A lone cysteine sits near the end of a helix in the target, a 4-oxalocrotonate tautomerase-like domain-containing protein from Alphaproteobacteria. That helix and the loop after it form the main site for a 64-residue minibinder. Nothing here is measured at the bench: every structure and every effect is a prediction.

Target: MPYIEVLAPPVSPTGKAALAKSVTEGLISAFGVGPETITLFFLPVAPGDYAHAGEMGSAQTSQRILLKVHAYRRSEAQRRAAAVALTQGVCAAYGVPGADVAVYFLDREKDEVAHDSRLASDTKDA

Starting binder: DPFGKMSPEKKEFYMRYMKDLMRAMEQLMEAMSSGGGPDTRALIRALMRWIMFLMMRMMKLLFS

Co-folded model of the target and the binder:
């Protein structure tokens, strides 16, 4: 089920492929999910569409990157492991320090997720 | 002095990676001090890989 949105500057196709692999491997290890359940979307953010501390991205030397991780609730330790693994993946793919990477965990209930027009709460599979 | 020969830009990245490394070491020490378990073991493994990655990045800056 995990769906990940990557809000980051544009990166090469090679960088995207590397991050997709790192995120998938990181969530397998931290969340104990299968790779087939993990979906990643890249949402490119130009400097003109980014601001931090009240200043536009064109006036800054770096841009923060946000990963929004939609998943069923995990333990605090699992989230810590995921945060470390995903941060490393972003740093490797984008050449940024870990301080520029934010990971937000958005806990979903099974009645908040639907595939093929069916709520996850209406199926036996997770 | 490899550090002294780095450009200002490389020095900035090196210091930022050093801050990441110091924070990761603190997290590792805290995780190793807590009551163990499968989730804690996964966290420790992730932190060790992260520390290794940070050290490699810093080494690259020193010698490139």
């Amino acid at each position: 089920m995990p769906y990940i949105e990557v809000l980051a500057p544009p990166v090469s196709p090679t960088g995207k492929a590397a991050l997709a692999k790192s995120v998938t491997e990181g969530l397998i290890s931290a969340f104990g999910v299968g790779p087939e359940t993990i979906t990643l979307f890249f949402l490119p953010v130009a400097p003109g569409d980014y601001a931090h501390a009240g200043e536009m991205g064109s006036a800054q030397t770096s841009q923060r990157i946000l990963l929004k991780v939609h998943a069923y609730r995990r333990s605090e330790a699992q989230r810590r492991a995921a945060a470390v693994a995903l941060t490393q993946g972003v740093c490797a793919a984008y050449g940024v320090p870990g301080a520029d990477v934010a990971v937000y965990f958005l806990d979903r209930e099974k009645d908040e997720v639907a595939h093929d027009s069916r709520l996850a709460s209406d199926t036996k599979d997770a | 002095d490899p550090f002294g020969k780095m450009s200002p830009e490389k020095k900035e990245f090196y210091m930022r990676y050093m801050k990441d490394l110091m924070r990761a070491m603190e997290q590792l020490m805290e995780a190793m001090s807590s009551g163990g378990g499968p989730d804690t073991r996964a966290l420790i493994r992730a932190l060790m890989r992260w520390i290794m990655f940070l050290m490699m990045r810093m080494m690259k800056l020193l010698f490139s």

The binder's first helix lays Phe13, Arg16, Tyr17 and Asp20 along the target stretch from Val96 to Asp100. Its second helix follows the target helix, with binder Trp50 and Phe53 both touching that cysteine, Cys91. Each round mutates the baseline, the best binder so far.

## Round 1: positions 27 and 53

Q: What follows from mutating Gln27 to Met and Phe53 to Asn?

A: The pair is predicted to diminish binding, so the start remains the baseline. Gln27 only grazes target Val84, whereas Phe53 covers target Gln88, Cys91 and Ala92. The mutant cannot be placed reliably, which leaves the cause open.

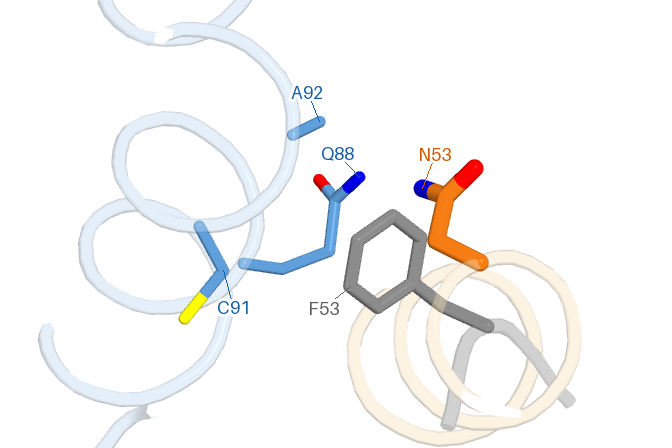
Phe53 to Asn beside target Gln88, Cys91 and Ala92, with the old side chain gray, the new one orange and target residues blue. Throughout, dashed lines are the polar contacts of just the one model drawn; only those that persist from model to model count as bonds in the text.

## Round 2: positions 16 and 53

Q: How about Arg16 to Lys with Phe53 to Ile?

A: This is predicted to diminish binding sharply, and is discarded. Arg16 rests on target Pro97 and forms a salt bridge with target Asp100. Lysine keeps the charge and isoleucine stays hydrophobic, yet no dependable complex emerges.

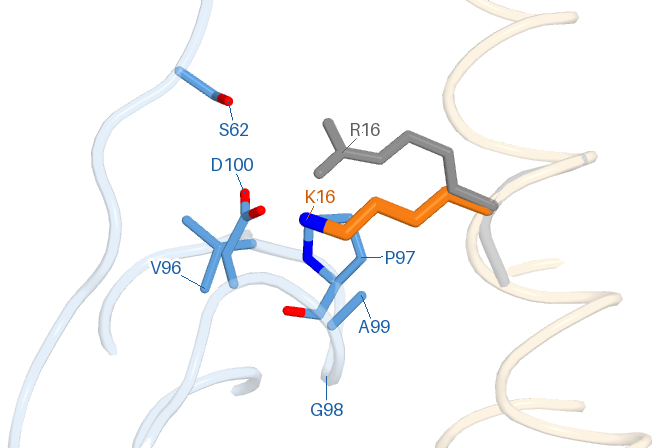
Arg16 to Lys, overlaid on the earlier pose, near target Pro97 and Asp100.

## Round 3: positions 16 and 40

Q: Suppose we change Arg16 to Ala and Thr40 to Asn?

A: Together they are predicted to boost binding, and both enter the baseline. Ala16 still touches target Pro97 but has no salt bridge, so that bridge appears dispensable. Position 40 makes no lasting target contact in either form, and neither mutation can be credited alone.

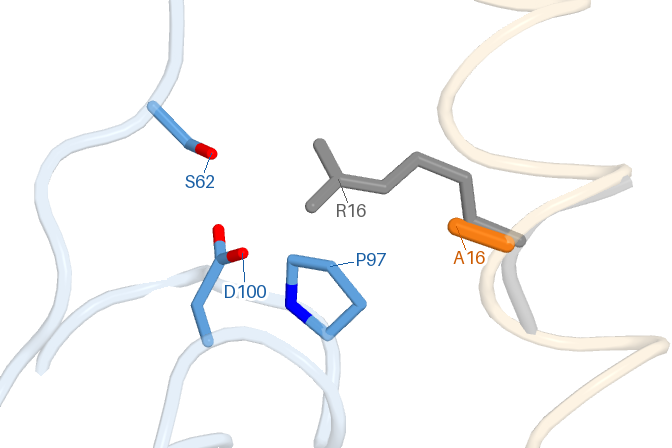
Arg16 to Ala beside target Pro97 and Asp100.

## Round 4: positions 46 and 49

Q: What do Ala46 to Ile and Arg49 to Met do?

A: They are predicted to diminish binding and are dropped. Ala46 touches target Val84, and isoleucine adds target Ser29, Ala30, Ala81 and Ala85. Position 49 skims target Gln88 either way. Although Tyr17 gains a hydrogen bond, Trp50 loses its backbone bond to target Gln88 and its contact with Gly98, and Asp39 leaves target Ala77. The added bulk may shift the helix.

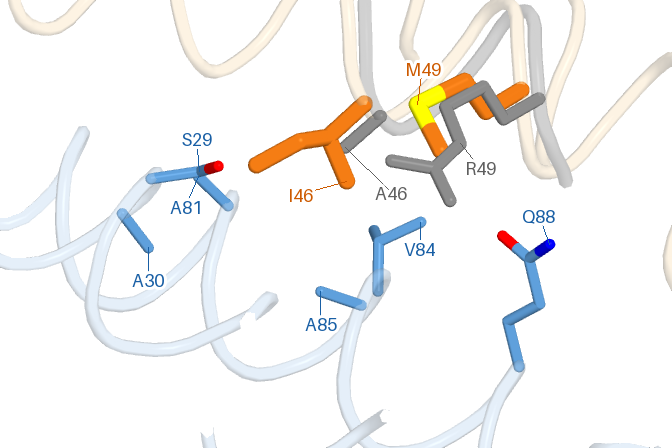
Ala46 to Ile and Arg49 to Met near target Ser29, Val84 and Gln88.

## Round 5: positions 13 and 20

Q: And Phe13 to Tyr with Asp20 to Asn?

A: Binding is predicted to diminish greatly, and the baseline stands. Phe13 lies on target Pro97, while Asp20 hydrogen-bonds to the backbone of target Gly98 and Ala99. Backbone NH groups at the start of a helix often favor a carboxylate, which may matter here, but the mutant gives no trustworthy structure to check.

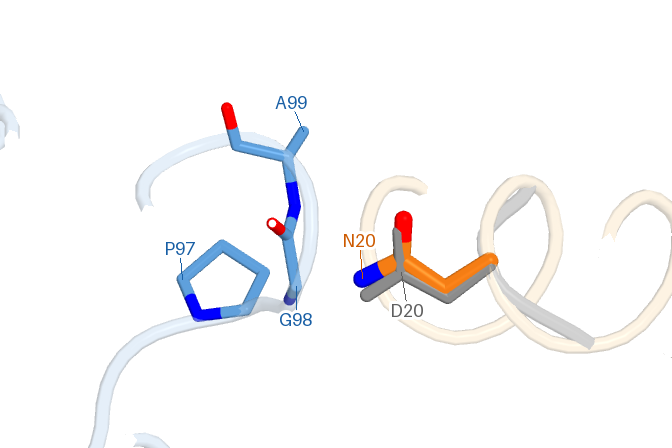
Asp20 to Asn, overlaid on the earlier pose, by target Gly98 and Ala99.

## Round 6: positions 53 and 57

Q: What would you expect from Phe53 to Thr and Arg57 to Met?

A: This pair is predicted to boost binding and is carried forward. Thr53 still touches target Gln88 and Ala92, and now hydrogen-bonds to that glutamine. Met57 trades arginine's bond to the target Ala92 backbone for packing against Cys91 and Gly95, perhaps covering the cysteine in the ring's place.

Elsewhere, binder Tyr17 and Arg45 gain hydrogen bonds to target Gly95 and Ser29, respectively, while binder Asp39 and Trp50 lose theirs to target Ser75 and Gln88.

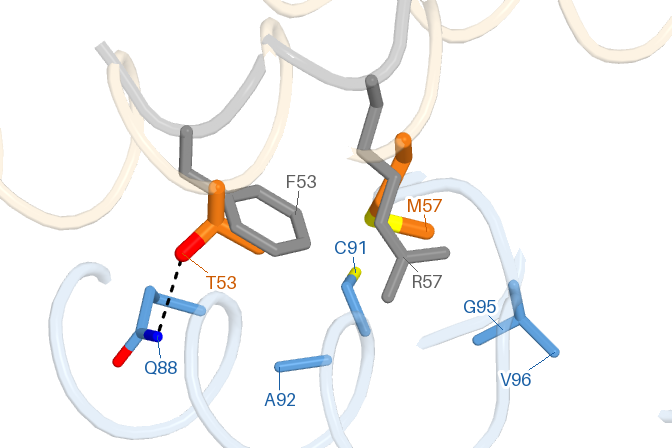
Phe53 to Thr and Arg57 to Met beside target Gln88, Cys91, Ala92 and Gly95.

## Round 7: positions 47 and 50

Q: Where do Leu47 to Tyr and Trp50 to Arg lead?

A: They are predicted to diminish binding severely, and neither is kept. Both original residues touch target Val84, and Trp50 also spans target Thr87 and Gln88. No convincing complex results; burying a charge or crowding the valine could be responsible.

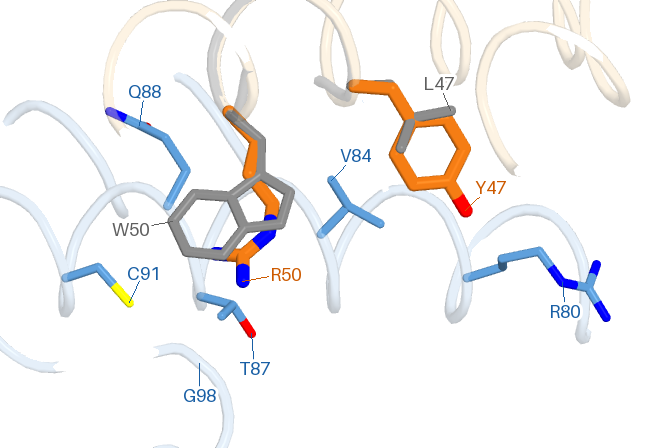
Trp50 to Arg and Leu47 to Tyr, overlaid on the earlier pose, near target Val84, Thr87 and Gln88.

## Round 8: positions 53 and 57

Q: What if we mutate Thr53 to Asn and return Met57 to Arg?

A: That is predicted to diminish binding steeply, so the baseline holds. Asn53 loses the hydrogen bond to target Gln88 and hardly reaches the surface. Arg57 bonds to the backbone of target Cys91 and Ala92, but binder Tyr17 and Trp50 lose contact with target Val96 and Val84, respectively. The new bonds apparently cannot repay those losses.

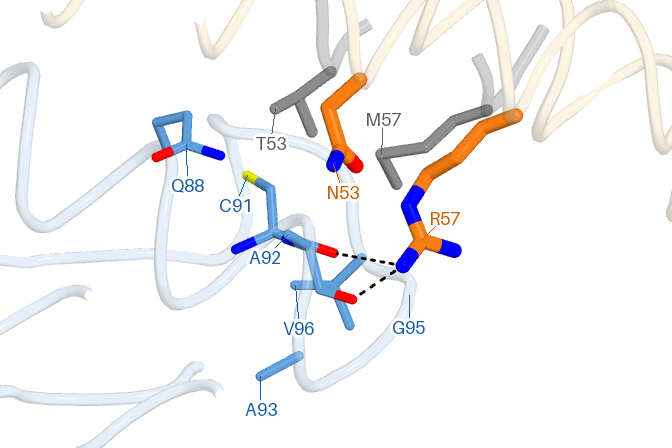
Thr53 to Asn and Met57 to Arg beside target Gln88, Cys91 and Ala92.

## Round 9: positions 43 and 49

Q: How do Leu43 to Tyr and Arg49 to Glu fare?

A: Predicted binding diminishes greatly, and both are set aside. In the baseline, Leu43 nestles against target Arg80, Ala81 and Val84, and Arg49 forms a salt bridge with target Glu25. Tyrosine may be too large and glutamate may be repelled, though the mutant's placement is too uncertain to tell.

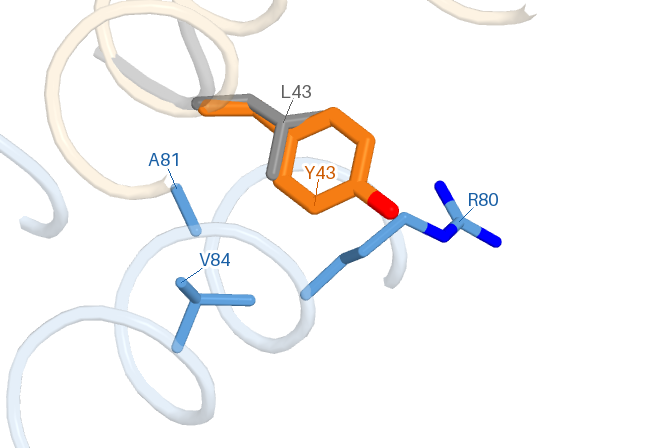
Leu43 to Tyr beside target Arg80, Ala81 and Val84.

## Round 10: positions 17 and 47

Q: What comes of Tyr17 to Phe with Leu47 to Thr?

A: Binding is predicted to stay about the same, and the baseline is retained. Phe17 lies on target Val96 and Pro97 but lacks the hydroxyl that bonds to the Gly95 backbone. Thr47 only brushes target Val84. Binder Thr53 gains target Cys91, and Met57 swaps target Gly95 for Ala92, possibly compensating.

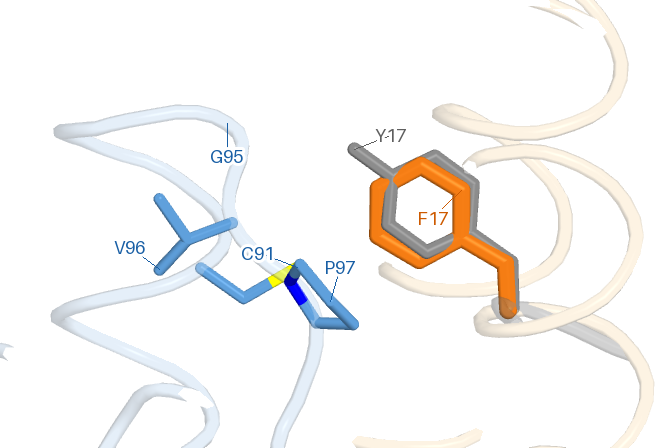
Tyr17 to Phe beside target Gly95, Val96 and Pro97.

## Round 11: positions 13 and 50

Q: Now consider Phe13 to Arg and Trp50 to Phe: which way does it go?

A: The combination is predicted to boost binding and becomes the baseline. Arg13 exchanges packing on target Pro97 for a hydrogen bond to the Gly95 backbone. Phe50 retains target Val84, Thr87 and Gln88 and adds Cys91. Arginine suits an exposed loop carbonyl, and the smaller ring may sit more snugly, but their contributions cannot be separated.

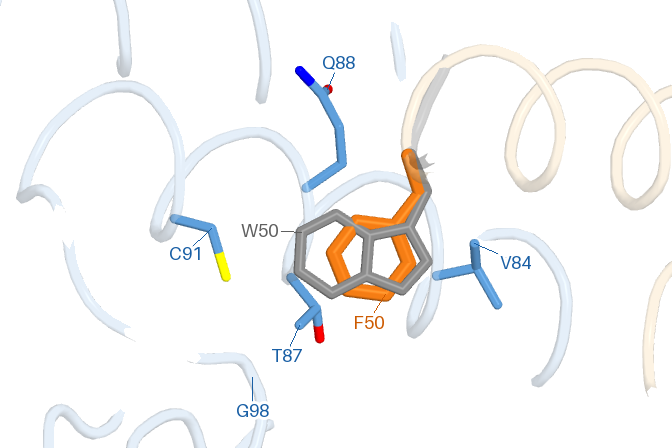
Trp50 to Phe beside target Val84, Thr87, Gln88 and Cys91.

## Round 12: positions 41 and 56

Q: What about Arg41 to Met and Met56 to Ala?

A: They are predicted to leave binding essentially unchanged and are not adopted. Neither position holds a persistent contact with the target, before or after.

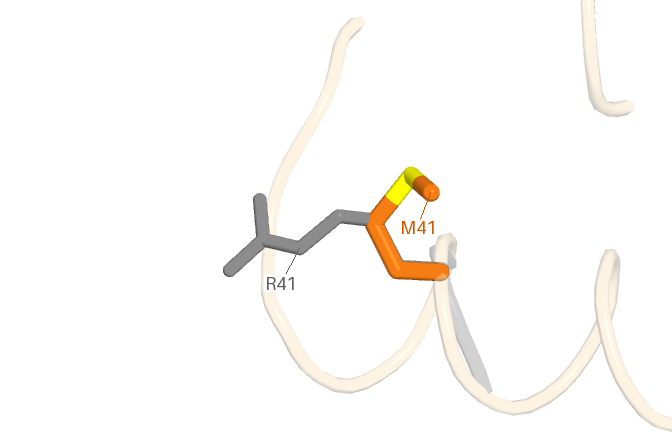
Arg41 to Met, with no target residue near enough to draw.

## Round 13: positions 15 and 17

Q: What happens with Met15 to Arg and Tyr17 to Phe?

A: These are predicted to diminish binding strongly, and are rejected. Met15 has no stable target contact, while Tyr17 gives up the hydroxyl that bonds to target Gly95. Lacking a reliable model of the complex, we cannot divide the blame.

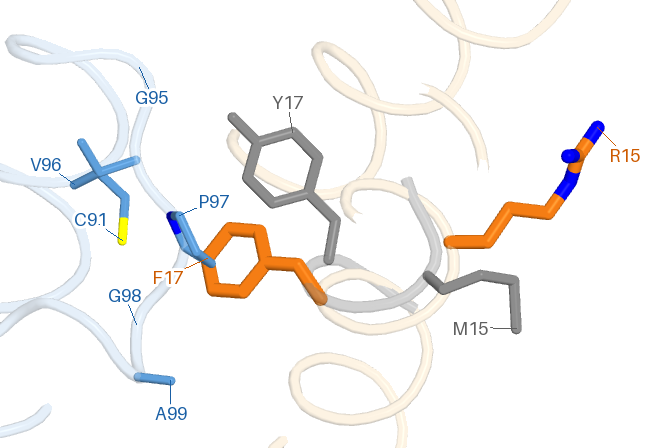
Met15 to Arg and Tyr17 to Phe, overlaid on the earlier pose, with target Gly95, Val96 and Pro97.

## Round 14: positions 20 and 49

Q: How does the binder respond to Asp20 to Met and Arg49 to Met?

A: Its binding is predicted to diminish sharply, and the baseline stays. Methionine cannot reproduce Asp20's hydrogen bond to the target Gly98 backbone, and Arg49's packing on target Gln88 may also suffer. No credible arrangement emerges, but this and round 5 suggest that the aspartate matters.

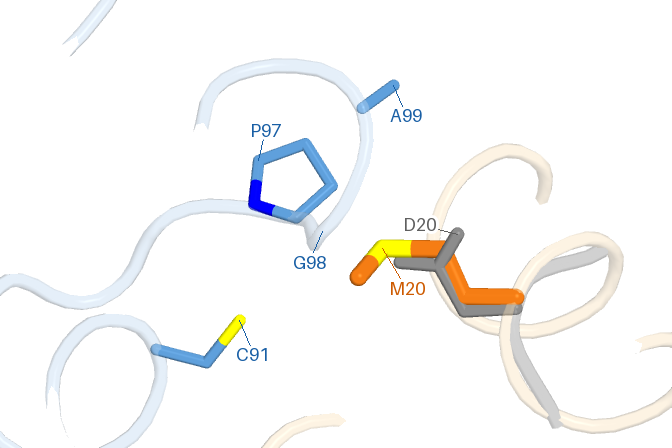
Asp20 to Met, overlaid on the earlier pose, near target Gly98 and Ala99.

## Round 15: positions 17 and 56

Q: What is your guess for Tyr17 to Phe with Met56 to Ala?

A: The pair is predicted to diminish binding greatly and is left behind. Of the two original residues, only Tyr17 steadily engages the target, at Gly95, Val96 and Pro97. Each mutation has appeared in a neutral pair, so contacts do not readily explain why this mutant finds no secure placement.

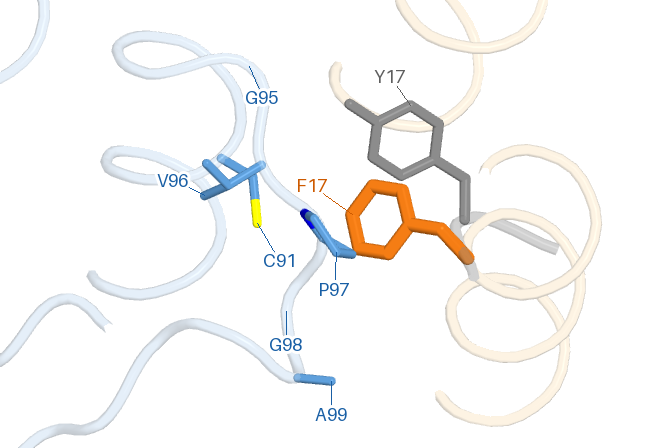
Tyr17 to Phe, overlaid on the earlier pose, by target Gly95, Val96 and Pro97.

## Round 16: positions 17 and 57

Q: And if Tyr17 to Phe comes with Met57 to Asn?

A: Predicted binding holds roughly level, and the baseline is unchanged. Phe17 loses the hydrogen bond but packs against target Gly95, Val96 and Pro97. Asn57 replaces methionine's packing with a bond to the target Cys91 backbone, and binder Thr53 gains contact with that cysteine, which may offset the losses.

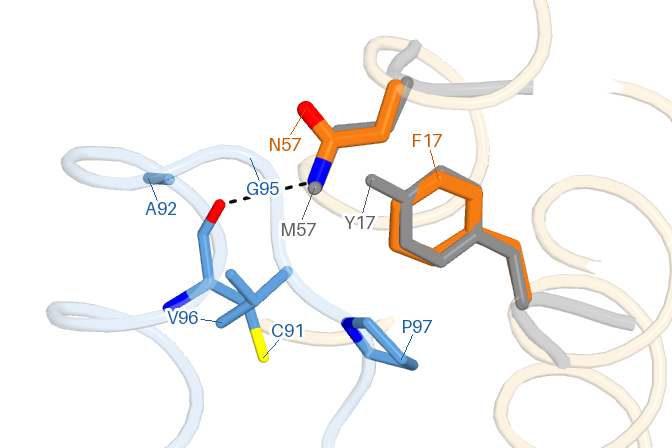
Tyr17 to Phe and Met57 to Asn beside target Cys91, Gly95 and Pro97.

## Round 17: positions 17 and 24

Q: What results from Tyr17 to Phe with Ala24 to Gly?

A: This is predicted to diminish binding heavily and is not kept. Ala24 has no regular target contact, but glycine could loosen the first helix just as the bond to target Gly95 disappears. That remains an inference, since the complex cannot be modelled confidently.

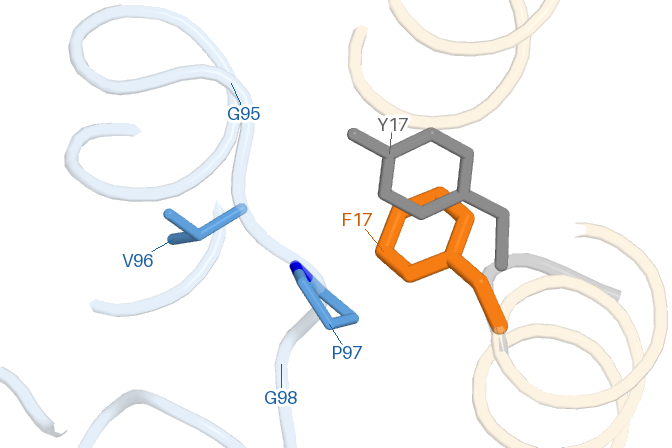
Tyr17 to Phe, overlaid on the earlier pose, near target Gly95, Val96 and Pro97.

## What the target wants

The best design comes from round 11 and is predicted to bind far better than the start, with a confidently modelled interface. It carries Phe13 to Arg, Arg16 to Ala, Thr40 to Asn, Trp50 to Phe, Phe53 to Thr and Arg57 to Met.

Final binder: DPFGKMSPEKKERYMAYMKDLMRAMEQLMEAMSSGGGPDNRALIRALMRFIMTLMMMMMKLLFS

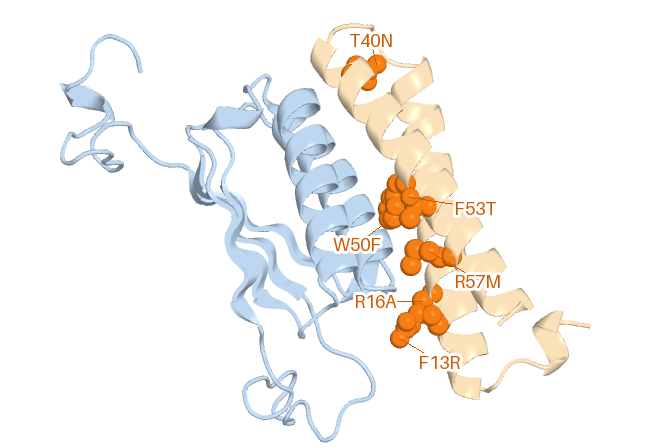
The final complex, with the target pale blue, the binder pale orange and side chains that differ from the start as orange spheres.

Along the target helix, the predictions favor moderately sized hydrophobic side chains: binder Leu43, Ala46 and Leu47 around target Val84, Phe50 reaching from that valine to target Cys91, and Met57 over target Cys91 and Gly95. Binder Thr53 supplies a small polar partner for target Gln88.

Around the target loop, they favor hydrogen bonds to the backbone, from binder Arg13 and Tyr17 to target Gly95 and from binder Asp20 to target Gly98. Binder Ala16 and the Tyr17 ring cover target Pro97.

Because the mutations come in pairs, each warning is provisional. The predictions argue against replacing Asp20, adding bulk at binder positions 43, 46 or 47, placing a charge at 50, removing Arg49 or putting asparagine at 53. Phenylalanine at 17 is sometimes tolerated, but tyrosine is the safer choice for predicted binding.